The target was holo-[acyl-carrier-protein] synthase from Nocardia farcinica.

Target sequence: MTILGIGLDLVTISEFAEQLERTGTTMLRESFTAGERRYCQSKGTDPARSYAARWAAKEAVLKAWASSRFARRPQIGDNPYPLIEVVNDAWGRPSIKLHGLAAEFLPRVRVHLSLTHDGDTAAAMVVLEDPGELADLIEGREATP

Starting minibinder sequence: VEILEEEIGSNSAYLVLKGKDGIIYYIDIDLENDEVFAYVVKVKNGKEIPLKTYDESELDKLPKDIREVIEEVIEIMRQ

Modelled complex:
């Protein structure tokens, strides 16, 4: 198993909330899935915190991807944000679900996510991992002379 | 009911509706999963204040004019 990339992003929640107010529904519609909007809007009186965390997670995935060997930005399309969805299990634990071209370019990659809020900061850390398949290729990597 | 924004696809739709007293309804419709979600805010001093959410099981609790727009959009999508 191999670490392919690591990404970290910090988002100032109050500044992100102001950006959402300025861009209105365009940013919400173009950058977040319906599932993410439902989750964030269900989590109390100020969904901006939940949106900021999801934005940080998307940025952390993109940074982890960019730090990986041979990352190609145009291969995921013009708008990568809705292709990187934060989903929550029954226990509220967040993880990443990849869609469309993102899923096609990272088909065997395990995406590890850690999210947190502290004060006015949302933070996300992402680790991209290649699980196990590389062990099978090690034998083939010693190619015949 | 004023429609501030609408984006209607074959299996999904997004609506922004303005009701009375500065109340705004952000509505997501997902026909593939038979889901509807309404996020309701009040605008006060240029700031959106969350009031309530409604899911597909709670549509009858929405104001009639808002519910009728949602139902009309769903009917269009199913054609």
């Amino acid at each position: 198993m191999t670490i392919l990339g690591i990404g970290l992003d910090l988002v100032t929640i109050s500044e992100f909330a102001e950006q959402l107010e300025r861009t209105g529904t365009t940013m919400l519609r173009e950058s977040f899935t319906a599932g993410e909007r439902r989750y964030c809007q269900s989590k109390g009186t100020d969904p901006a915190r939940s949106y900021a965390a999801r934005w940080a997670a998307k940025e952390a995935v993109l940074k982890a991807w960019a730090s990986s060997r041979f990352a190609r930005r145009p291969q995921i399309g013009d708008n990568p944000y809705p292709l990187i969805e934060v989903v929550n299990d029954a226990w509220g634990r967040p993880s990443i679900k990849l869609h469309g071209l993102a899923a096609e370019f990272l088909p065997r990659v395990r995406v590890h996510l850690s999210l947190t809020h502290d004060g006015d900061t949302a933070a996300a850390m992402v680790v991209l991992e290649d699980p196990g398949e590389l062990a099978d290729l090690i034998e083939g990597r010693e190619a015949t002379p | 009911v004023e429609i501030l924004e609408e984006e209607i696809g074959s299996n999904s739709a997004y609506l922004v509706l303005k009701g009375k007293d500065g109340i705004i309804y952000y509505i997501d419709i997902d026909l593939e999963n038979d889901e509807v979600f309404a996020y309701v805010v009040k605008v006060k001093n240029g700031k959106e204040i969350p009031l309530k959410t409604y899911d597909e099981s709670e549509l009858d609790k929405l104001p009639k004019d808002i519910r009728e727009v949602i139902e009309e959009v769903i009917e269009i999508m199913r054609q």

All structures and outcomes described here came from computational predictions, and none was measured in an experiment.

## Step 1: Y14F

Tyr14, on the binder's second strand, lay against Thr25, Arg29 and Arg37 of the target. With Y14F, predicted binding weakened, and the starting sequence remained the working design. The variant could not be placed reliably on the target, so the hydroxyl may have helped in this setting, although no hydrogen bond to the target accounted for it.

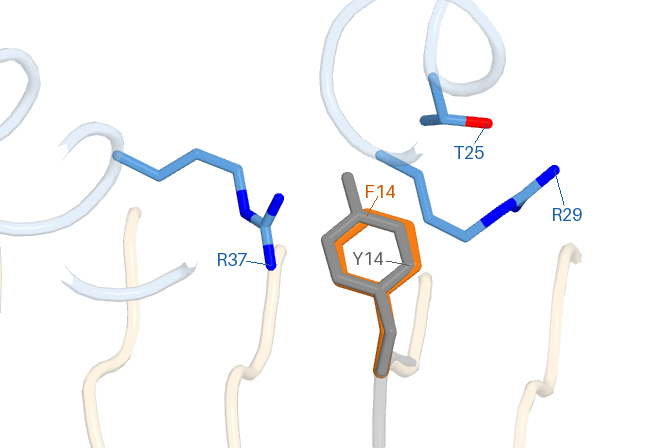
Y14F overlaid on the earlier pose, with the old side chain in gray, the new one in orange, and target Thr25, Arg29 and Arg37 in blue. The close-ups each come from a single predicted structure, whose polar contacts are dashed; a bond that most other predictions lack is treated as absent in the text.

## Step 2: E7N

Glu7, on the binder's first strand, formed a salt bridge with target Arg29. Following E7N, the binder was predicted to bind less tightly, and the mutation was dropped. No dependable binding mode emerged. Asparagine's short, polar side chain may have suited this strand position poorly.

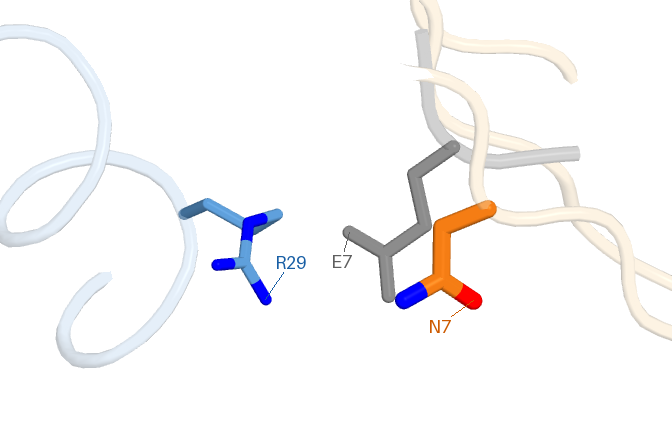
E7N beside target Arg29.

## Step 3: E7A

E7A cut the same glutamate, the partner of target Arg29, back to a methyl group. It was a predicted winner for binding and entered the working design. Ala7 only grazed Arg29, so the salt bridge was evidently dispensable. The contacts did not explain the gain, though alanine may have avoided the cost of stripping water from a polar side chain.

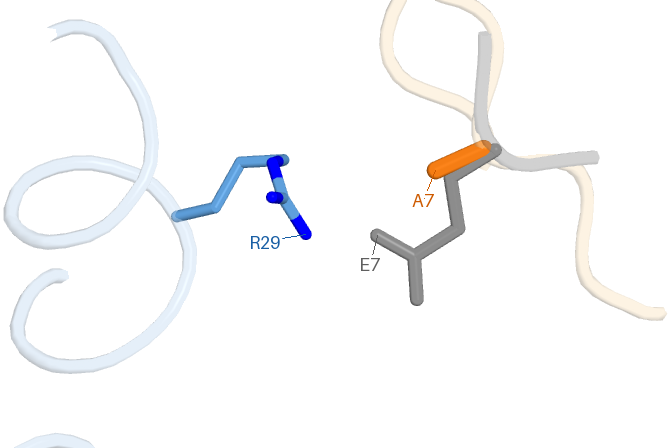
E7A beside target Arg29.

## Step 4: D28Y

Asp28, on the binder's third strand, rested against target Ala34 and formed a salt bridge with target Arg37. With D28Y, modelled binding weakened sharply, and aspartate was kept. The complex became uncertain, probably because tyrosine removed the complementary charge and put a bulky ring in a space suited to a short side chain.

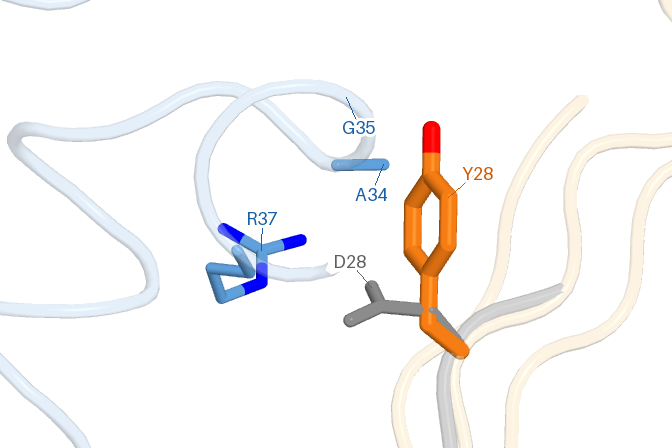
D28Y overlaid on the earlier pose, with target Ala34, Gly35 and Arg37.

## Step 5: F37I

Phe37, on the binder's fourth strand, leaned on target Arg38. Following F37I, the binder was expected to hold the target far less tightly, so phenylalanine stayed. No reliable complex was found. Isoleucine is also hydrophobic, but its branched shape probably could not replace a flat ring lying along an arginine.

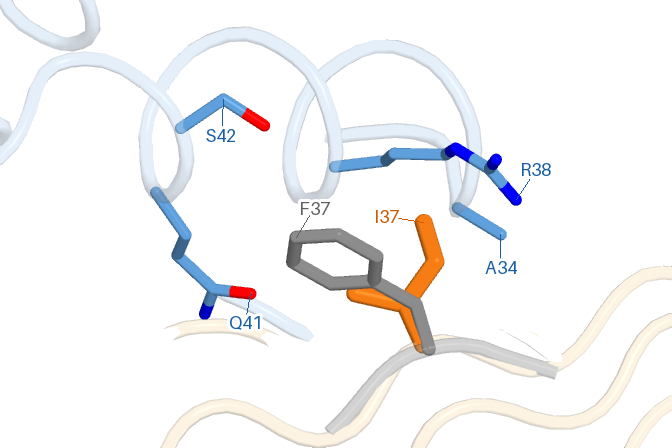
F37I overlaid on the earlier pose, with target Ala34, Arg38, Gln41 and Ser42.

## Step 6: E56Q

Glu56, in a binder loop, made a salt bridge to target Arg38. E56Q was a heavy loser for predicted binding and was discarded. The variant had no well-defined position on the target. Because glutamine is nearly the same size as glutamate, the result pointed to the negative charge as the useful feature.

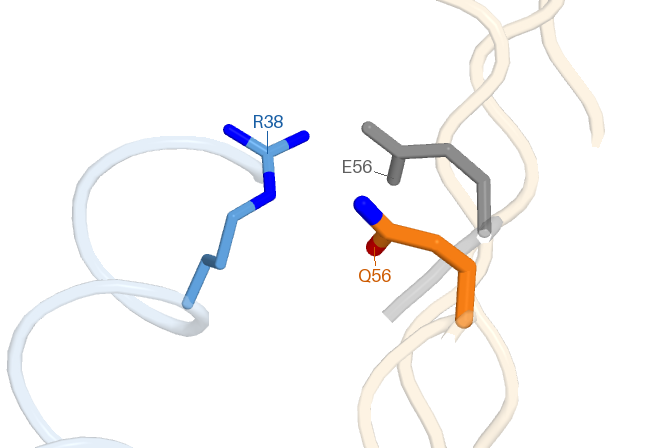
E56Q beside target Arg38.

## Step 7: E5Q/V36L

Glu5, on the binder's first strand, hydrogen-bonded to target Thr25 and lay against target Arg29 in a salt bridge. Val36, on its fourth strand, only brushed target Arg38. With E5Q/V36L, computed binding fell steeply, and neither mutation was kept. The new contacts could not be established. Loss of the charge was a plausible cause, but leucine also favors strands less than valine does, and the two effects could not be separated.

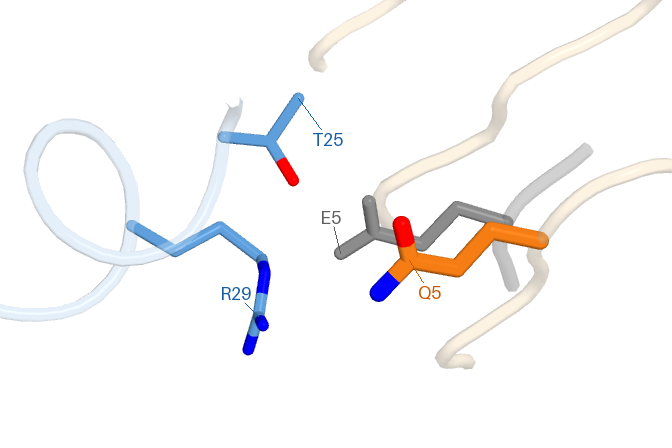
E5Q overlaid on the earlier pose, with target Thr25 and Arg29.

## Step 8: Y39W

Tyr39, on the binder's fourth strand, sat against target Gln41. Following Y39W, the binder was predicted to bind about as tightly as the working design, which was left unchanged. Trp39 kept the contact with Gln41 and also reached target Arg37. The larger ring apparently fitted, but the added contact brought no net benefit here.

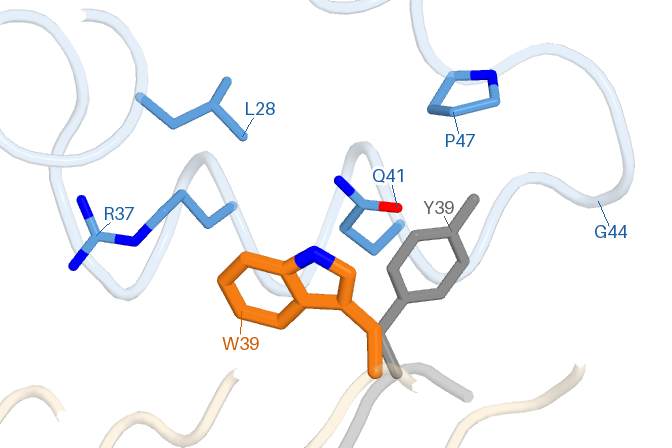
Y39W among target Leu28, Arg37, Gln41, Gly44 and Pro47.

## Step 9: Y14F

Y14F was tried again, now in a binder carrying Ala7, where Tyr14 still contacted target Thr25, Arg29 and Arg37. The prediction made it a loser for binding by a wide margin, and tyrosine stayed. Once more no trustworthy complex emerged, leaving the cost of removing the hydroxyl unexplained.

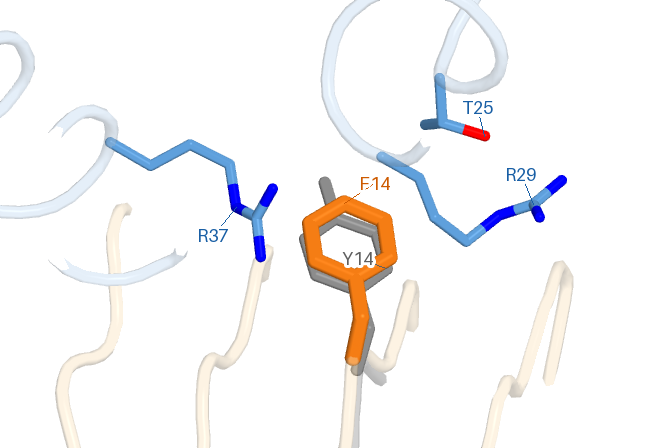
Y14F with target Thr25, Arg29 and Arg37.

## Step 10: P50K

Pro50, on the binder's fifth strand, made glancing contact with Gly44 and Thr45 in a target loop. With P50K, predicted binding weakened greatly, and the mutation was rejected. The binder's placement became unclear. A long, positively charged lysine may have been hard to accommodate so near the loop, on a target face already rich in arginine.

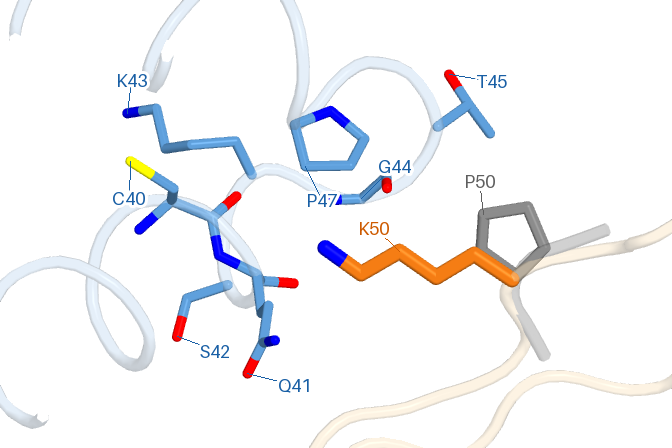
P50K overlaid on the earlier pose, with target residues including Gln41, Lys43, Gly44 and Thr45.

## Step 11: F37D

F37D put an acid in place of the binder ring that lay against target Arg38. Following this mutation, the binder was modelled as binding much less tightly, and Phe37 was retained. Aspartate could in principle pair with arginine, but no convincing arrangement appeared. Together with F37I, this suggested that the position needed a broad aromatic surface.

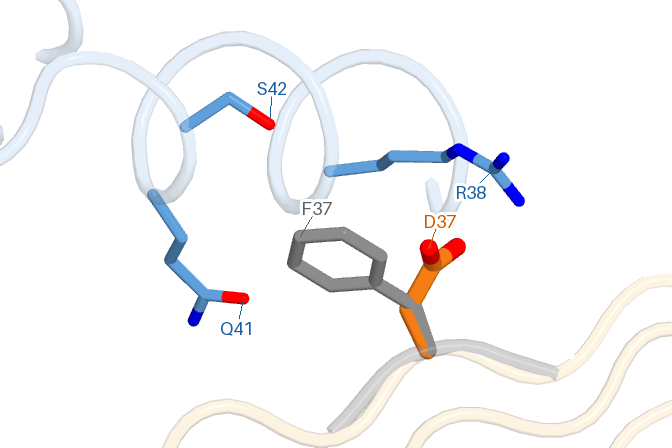
F37D overlaid on the earlier pose, with target Arg38, Gln41 and Ser42.

## Step 12: P50T

P50T replaced the binder proline that skimmed target Gly44 and Thr45. It was a winner for predicted binding and joined E7A in the working design.

Thr50 nestled against target Gln41 and Gly44, hydrogen-bonded to both the side chain and backbone of Gln41, and formed a backbone-to-backbone hydrogen bond with Gly44. Elsewhere, binder Phe37 gained contact with target Gln41, binder Ile49 met target Thr45, and binder Lys47 formed a salt bridge with target Asp46. Proline lacks a backbone NH, and supplying one probably helped. Lysine had supplied one too, however, so threonine's compact, strand-favoring shape and its hydroxyl likely mattered as well.

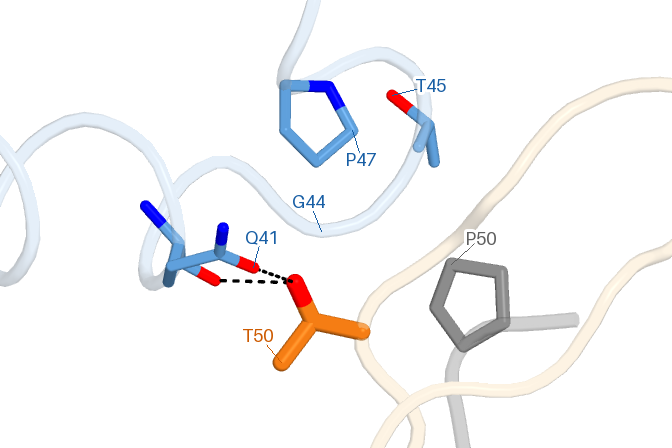
P50T with target Gln41, Gly44, Thr45 and Pro47.

## Step 13: E48N

Glu48, on the binder's fifth strand, scarcely reached target Pro47. With E48N, computed binding weakened, and glutamate was kept. Asn48 made only marginal contact with target Thr45, Asp46 and Pro47, which did not explain the loss. Asparagine's low preference for strands may have contributed.

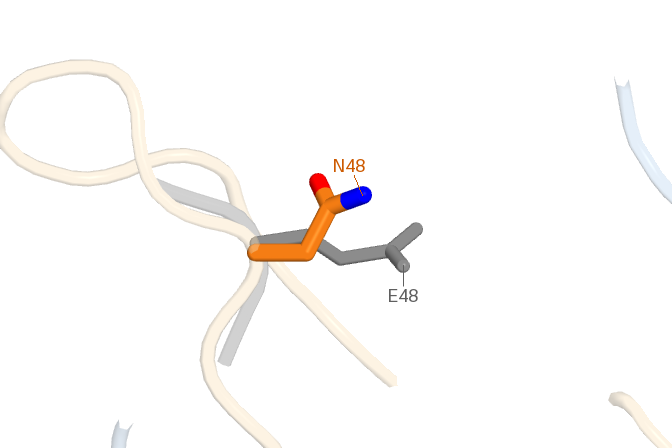
E48N, with no target residue near enough to be drawn.

## Step 14: Y14F/Y39W

Y14F/Y39W changed two binder tyrosines, Tyr14 against target Thr25, Arg29 and Arg37, and Tyr39 against target Gln41. Following these mutations, the binder was predicted to bind far more tightly, and both entered the working design.

Phe14 kept the same partners, while Trp39 lay against target Arg37 and Gln41 and hydrogen-bonded to Gln41. That bond had been absent in step 8, so Thr50 may have positioned the glutamine to accept it. Neither mutation had been tried alone alongside Thr50, and neither could take sole credit. Mutations that had been harmful or neutral separately thus proved favorable together in a new background.

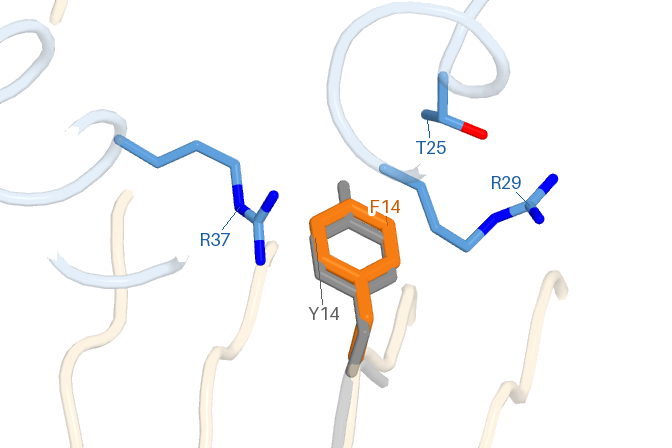
Y14F with target Thr25, Arg29 and Arg37.

## Step 15: W39Y/T50A

Binder Trp39 and Thr50 both hydrogen-bonded to target Gln41, with the tryptophan also contacting target Arg37 and the threonine target Gly44. W39Y/T50A was a severe loser for modelled binding and was set aside. No credible complex remained. Removing both the indole and the threonine hydroxyl probably loosened the hold on Gln41, though each mutation's share was unknown.

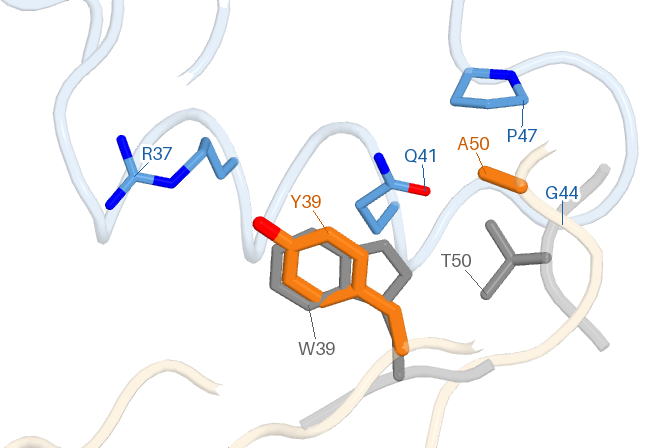
W39Y/T50A with target Arg37, Gln41, Gly44 and Pro47.

## Step 16: W39G/E48Y

Binder Trp39 spanned target Arg37 and Gln41, whereas binder Glu48 just brushed target Pro47. With W39G/E48Y, predicted binding dropped sharply, and the pair was rejected. The variant could not be positioned with confidence. Glycine removed the whole ring and may have destabilized the strand, but a contribution from Tyr48 could not be excluded.

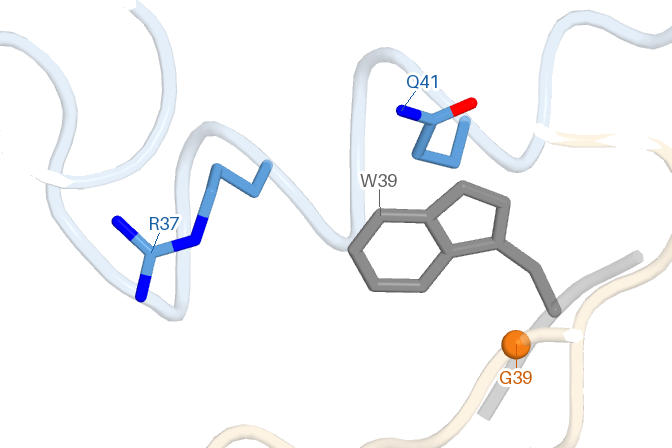
W39G with target Arg37 and Gln41.

## Step 17: D55A

Asp55, in a binder loop, had only slight contact with target Arg38. Following D55A, the binder was expected to bind far less tightly, and aspartate stayed. No reliable pose resulted, and so faint a contact did not account for the loss. The acid may have attracted Arg38 from a distance or shaped the loop carrying binder Glu56.

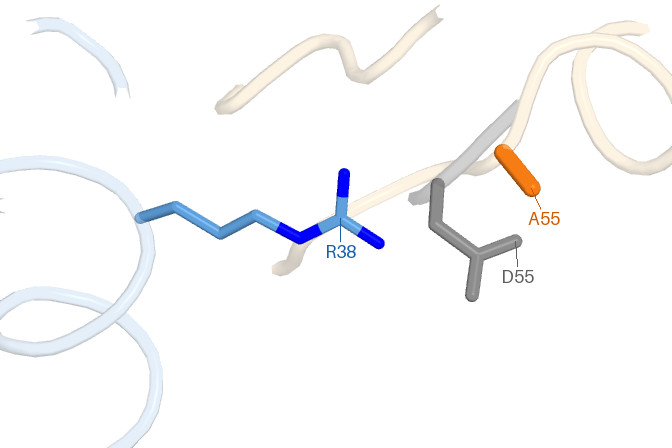
D55A overlaid on the earlier pose, with target Arg38.

## The final design

The best design came from step 14 and carried E7A/Y14F/Y39W/P50T. Its interface was modelled with confidence, and its predicted binding was far better than that of the starting design.

Final sequence: VEILEEAIGSNSAFLVLKGKDGIIYYIDIDLENDEVFAWVVKVKNGKEITLKTYDESELDKLPKDIREVIEEVIEIMRQ

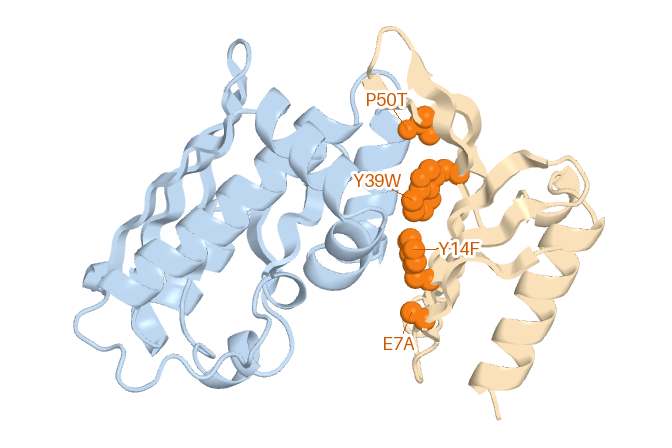
The whole final complex, with the target in pale blue, the binder in pale orange, and side chains that differ from the start as orange spheres.

The predictions favored a binder that met the target's helical arginines with both acids and aromatic rings. Binder Asp28 paired with target Arg37, and binder Glu35 and Glu56 with target Arg38, with Asp55 preferred nearby in the binder loop. Among the binder's rings, Phe14 covered target Thr25, Arg29 and Arg37, Tyr26 met target Thr25, and Phe37 lay on target Arg38 and Gln41. Binder Glu5 added a hydrogen bond to Thr25, while a small alanine was preferred at binder position 7.

Around target Gln41 and the following loop, the predictions favored close packing with hydrogen bonds, supplied by binder Trp39 and Thr50, with binder Ile49 against target Thr45. Phe14 and Trp39 were favored as a pair in the presence of Thr50. The changes to avoid in the binder were neutralizing the acids at 55 or 56, placing a bulky ring at 28, removing the ring at 37, introducing asparagine at 7 or 48 or lysine at 50, and dismantling the contacts around target Gln41.